User: The target is uridine kinase from Bacillota, possibly just one domain of it, and the binder is a 116-residue nanobody.

Target sequence: MLNEPQSVFTGDADREIAARVNALLQTQERAILAIDGNCCAGKTTMAARLGELLGANVFHMDDYFLQPQMRTPERLSQPGGNVDVERFLHEALLPASRGEAAKVRRYDCHEDRLLAPVSVSPRRVIIVEGAYSLHPLLAPLYDIKVFCRIDPALQDARILTRNGADALEVFQTRWIPLENKYIEALDVLSQCDIVIDAVL

Starting nanobody: EVQLVESGGGLVQAGGSLGLSCSASGLTVSRWFIGWYRQAPGKQREFVARIFDDGSLRYADTVKGRFTISRDNAKNTVYLQMNSLKPEDTAVYYCSSVKFRSRSYWGQGTLVTVSS

Where is the site?

Model: It is mostly helical, centred on target residues T161 to E179, with D62, F65, P68, R71 and the loop around H110 alongside. Numbering is sequential along each chain and follows no antibody scheme. All structures and binding effects here are computed, and none is measured.

User: The starting design is our baseline. In the binder's CDR2, R50 forms a salt bridge with target E169 and rests on V170, while Y105 in CDR3 touches target H110. With R50W and Y105K, is predicted binding stronger or weaker?

Model: Weaker, and the mutant has no reliable pose. Tryptophan cannot pair with the charge on E169, and lysine removes a ring from beside H110. Either change could be responsible.

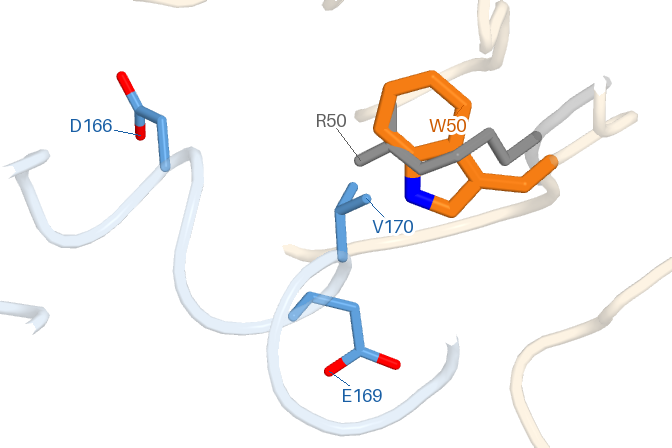
R50W near target D166, E169 and V170, with the old side chain gray, the new one orange and target residues blue. Each close-up shows one of several predicted models, with close polar atoms joined by dashes; the description keeps to bonds found in a majority of the models.

User: Binder R58 in CDR2 lies against target T173, and V98 in CDR3 against D166, A167 and V170. Which ranks higher, the baseline or a mutant with R58Y and V98I?

Model: The mutant is predicted to bind more strongly and becomes the baseline. Y58 still meets T173, while I98 keeps only A167. Elsewhere in the binder, Y37 gains a hydrogen bond to E169, D54 reaches L76 and F100 reaches C109, though S102 loses its hydrogen bond to H110. The interface may settle differently, but neither mutation can be credited alone.

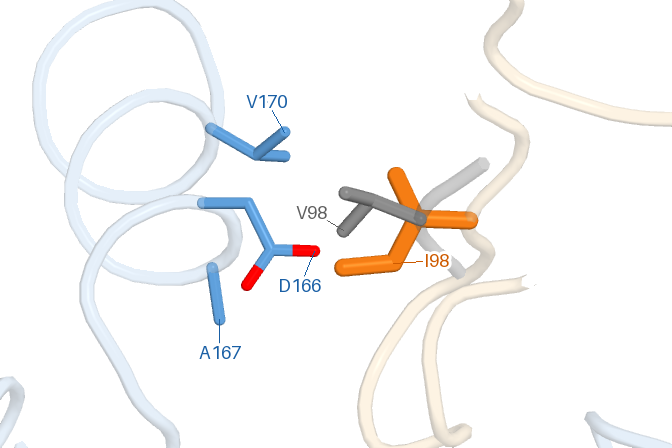
V98I beside target D166, A167 and V170.

User: Binder D53 in CDR2 forms salt bridges with target R71 and R174. Say we introduce D53M: gain, loss or no real change?

Model: A large predicted loss, with no dependable placement on the target. Methionine is neutral, so it probably leaves those arginines without the counter-charge that aspartate supplies.

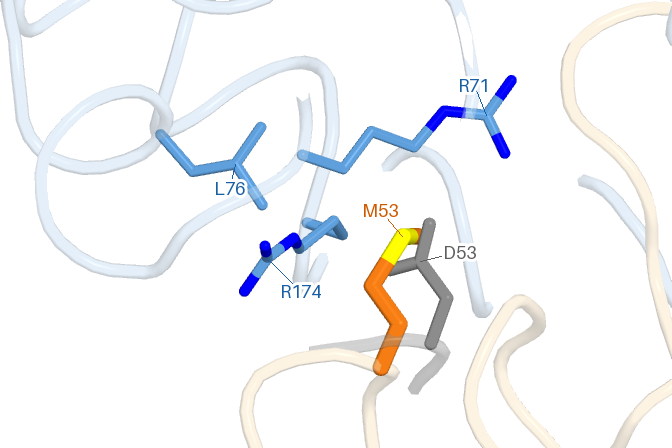
D53M with target R71, L76 and R174.

User: Next door, binder F52 packs against target R174. Would F52Q make a stronger or weaker binder?

Model: Much weaker in the prediction, and no clear binding mode emerges. A phenyl ring offers arginine a broad, flat surface, which the flexible, polar glutamine probably cannot replace.

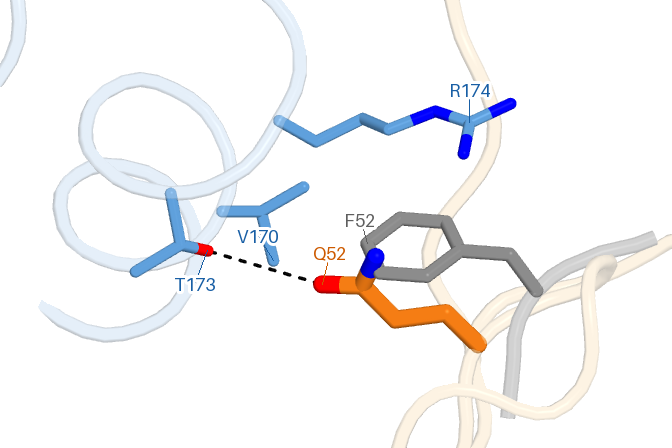
F52Q near target V170, T173 and R174.

User: Binder D54, also in CDR2, touches target L76 and forms a salt bridge with R174. How does D54L rank against the baseline?

Model: The baseline is predicted to bind far more strongly, and the mutant's position is uncertain. Leucine could in principle suit L76, but the charge pairing with R174 seems to matter more.

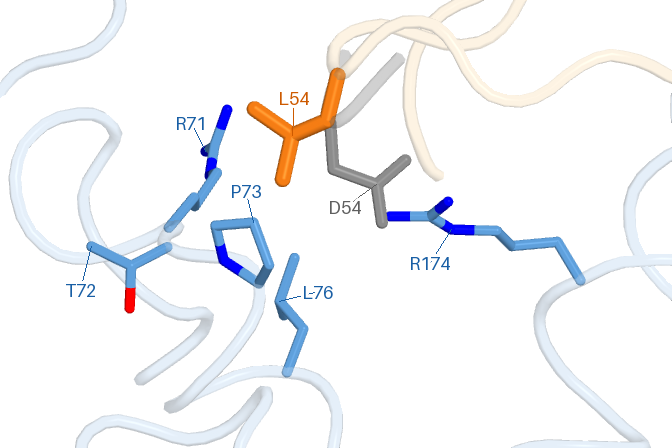
D54L among target R71, T72, P73, L76 and R174.

User: In CDR3, binder F100 contacts target D62, F65, C109 and W175, and R101 touches D62. Do F100W and R101Y together bring a gain, a loss or little change?

Model: A large computed loss, without a trustworthy pose. Tryptophan may be too bulky for the space around F100, or tyrosine may cost a useful positive charge near D62. This mutant cannot separate the two.

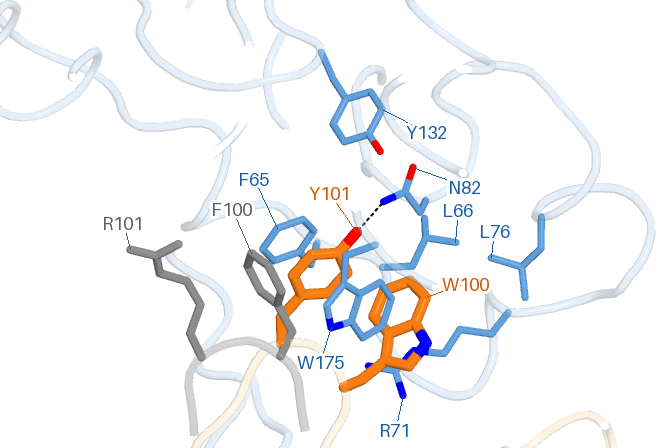
F100W and R101Y, with target residues including F65, R71, Y132 and W175.

User: Binder R101 touches target D62, and S104, in the same loop, hydrogen-bonds to target D166. With R101D and S104Y, is binding stronger or weaker?

Model: It is predicted to be much weaker, and the complex is poorly defined. An aspartate could repel D62, and a tyrosine could crowd D166. Both are plausible, and neither is tested alone.

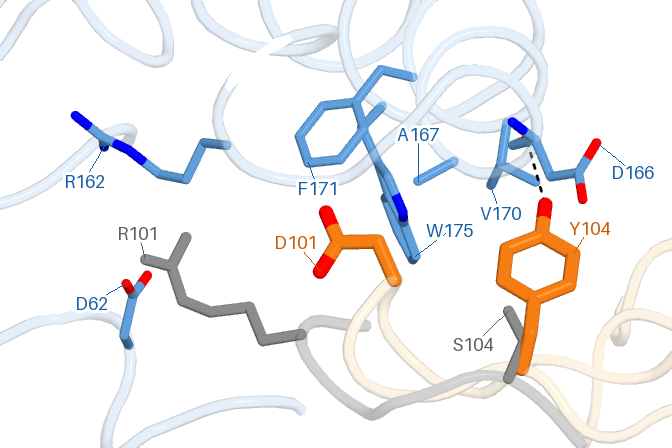
R101D and S104Y, with target residues including D62, D166, F171 and W175.

User: Binder V29 in CDR1 has no consistent target contact, and F52 lies on target R174. Which binds more strongly, the baseline or V29I with F52Y?

Model: The baseline, by a wide predicted margin, and the mutant finds no convincing pose. Both changes are conservative, and the contacts do not explain the drop. The added hydroxyl may fit poorly, or isoleucine may disturb CDR1.

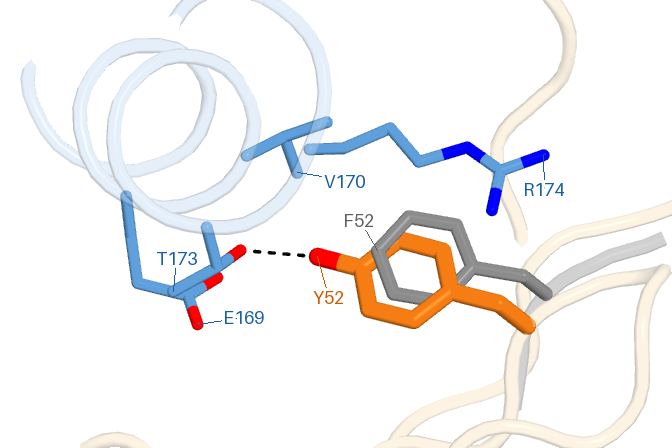
F52Y near target E169, V170, T173 and R174.

User: Return to binder D53 and its salt bridges with target R71 and R174. Is D53L a gain, a loss or neither?

Model: A large predicted loss, with no settled pose. Leucine is close to aspartate in shape, yet it fares as methionine does, which points to the missing negative charge.

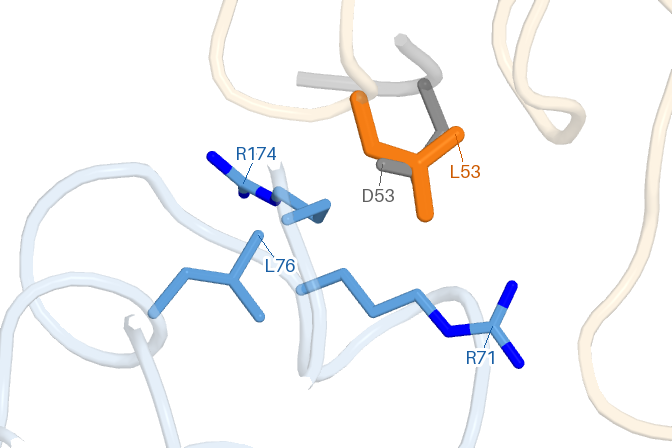
D53L beside target R71, L76 and R174.

User: Binder F33 in CDR1 packs against target V170 and W175. Would F33H bind more strongly or more weakly?

Model: More weakly, according to the prediction, and its placement is unreliable. Histidine keeps a ring, but a smaller, more polar one that probably suits this hydrophobic patch less well.

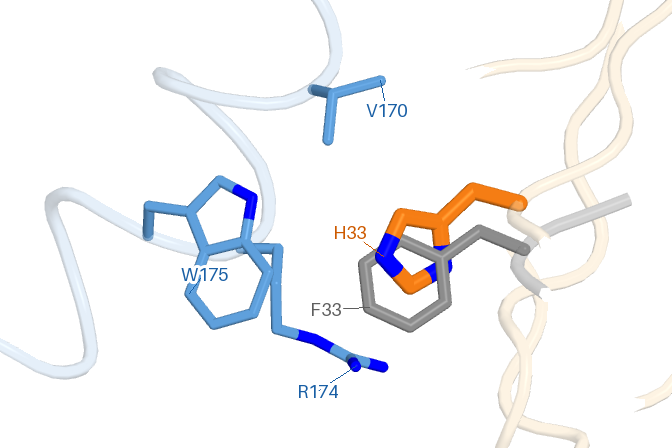
F33H with target V170, R174 and W175.

User: At that same contact with target V170 and W175, how does binder F33A compare with the baseline?

Model: The baseline is expected to bind far more strongly, and the mutant cannot be placed with confidence. The drop exceeds that for histidine, plausibly because a methyl group leaves the patch uncovered.

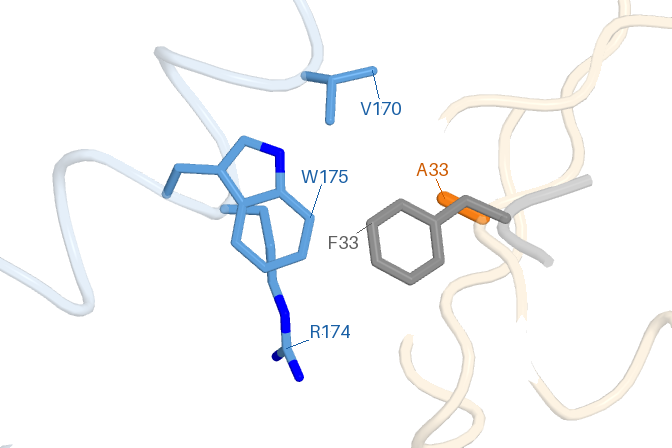
F33A with target V170, R174 and W175.

User: Say we change binder R101, which touches target D62, with R101K alone. Gain, loss or no real change?

Model: A predicted gain, so R101K joins the baseline. K101 forms a salt bridge with D62, packs against F171 and W175, and hydrogen-bonds to N163 through its backbone. Binder F100 gives up D62 but gains a backbone hydrogen bond to W175. Both side chains are positive, so the likely difference is shape: slimmer lysine seems to slip along the aromatic rings and bring its charge to D62.

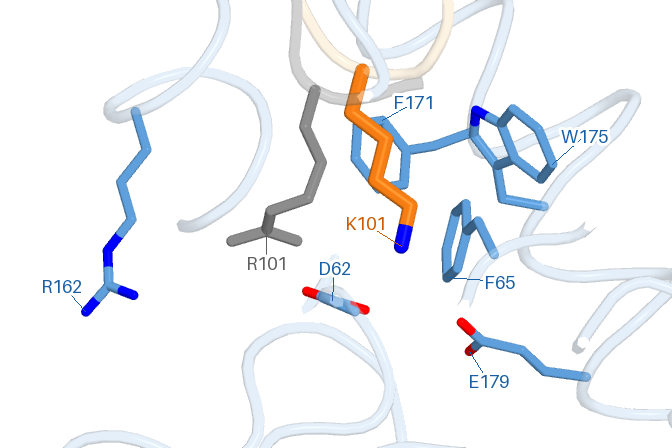
R101K among target D62, F65, R162, F171, W175 and E179.

User: Binder R50 rests on target E169 and V170, with a salt bridge to E169. Would R50S be stronger or weaker?

Model: Much weaker in the model, with no credible pose. Serine is short and neutral, so it probably loses both the salt bridge and the packing. The earlier mutant containing R50W also fits a need for this charge, though it carries another mutation.

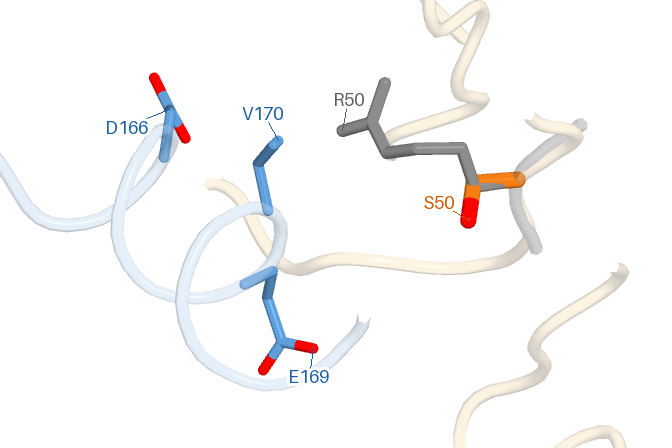
R50S near target D166, E169 and V170.

User: Back to binder F33, on target V170 and W175. Which ranks higher, F33N or the baseline?

Model: The baseline is predicted to bind far more strongly, and the mutant's binding mode is unresolved. Asparagine is small and polar. Together with histidine and alanine, it suggests that this position needs a large hydrophobic face.

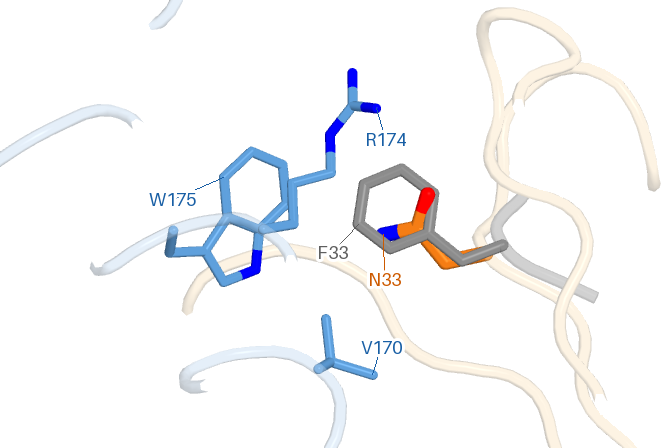
F33N with target V170, R174 and W175.

User: Binder S104 in CDR3 hydrogen-bonds to target D166. With S104G, do we gain, lose or stay level?

Model: The prediction is a large gain, and S104G enters the baseline. G104 only grazes D166, while binder I98 now packs against it and W32 picks up contact with H110. Glycine may give the loop room or flexibility worth more than the hydrogen bond. That would also fit the drop with S104Y, although R101D accompanies it.

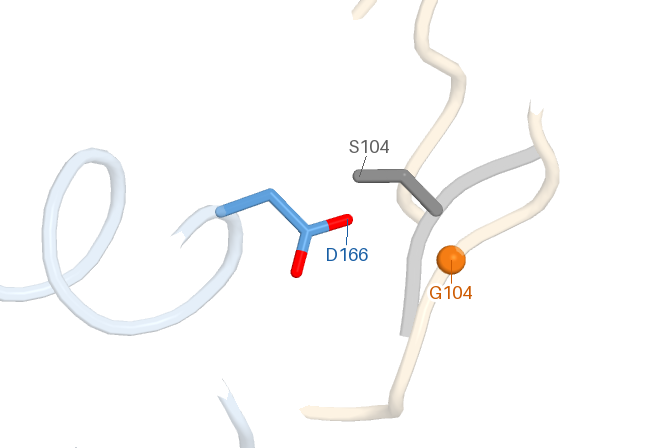
S104G beside target D166.

User: Binder S56 in CDR2 hydrogen-bonds to target R174. Would S56P give a stronger or weaker binder?

Model: A much weaker one is predicted, with no well-defined pose. Proline removes the hydroxyl and constrains the backbone, so it may both break that bond and distort the loop around R174.

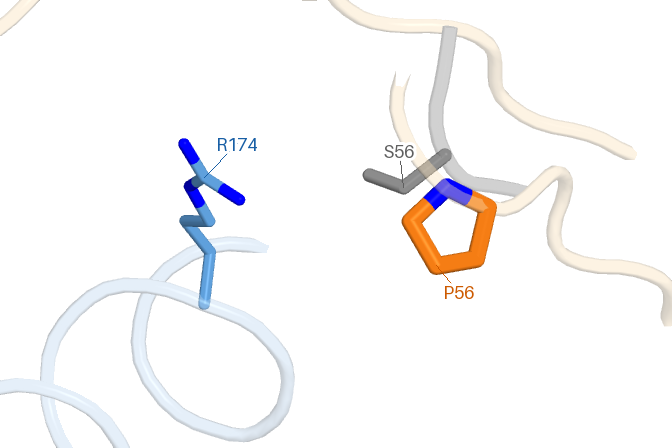
S56P beside target R174.

User: Which design is best overall?

Model: The one carrying R58Y, V98I, R101K and S104G. Its predicted binding is far better than that of the starting design, though confidence in the modelled interface is only moderate.

Final nanobody: EVQLVESGGGLVQAGGSLGLSCSASGLTVSRWFIGWYRQAPGKQREFVARIFDDGSLYYADTVKGRFTISRDNAKNTVYLQMNSLKPEDTAVYYCSSIKFKSRGYWGQGTLVTVSS

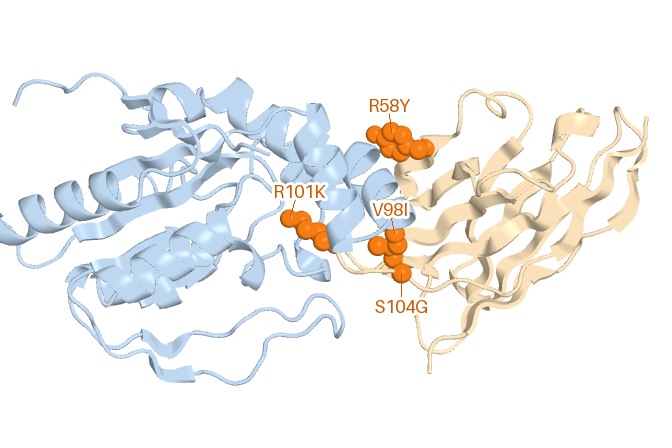
The whole final complex, with the target pale blue, the binder pale orange and side chains that differ from the start as orange spheres.

User: What does this target want from a binder?

Model: The predictions favor matched charges around a hydrophobic patch. In CDR2, that means aspartates at binder positions 53 and 54 facing target R174, with D53 also reaching R71. F52 packs against R174, S56 hydrogen-bonds to it, and R50 pairs with target E169. In CDR1, F33 covers target V170 and W175 with a large nonpolar ring.

In CDR3, they favor lysine over arginine at 101, reaching target D62 past F171 and W175, and glycine over serine at 104. Binder Y58 and I98 are supported only as a pair. F100 sits on target C109 and W175, and R31 and K99 pair with target D112, but none of these is tested alone.

The predictions argue against hydrophobic replacements for the CDR2 aspartates, smaller or polar residues at 33, serine at 50, glutamine at 52 and proline at 56. The mutants that put bulkier rings into CDR3 also fare poorly, although each carries two mutations.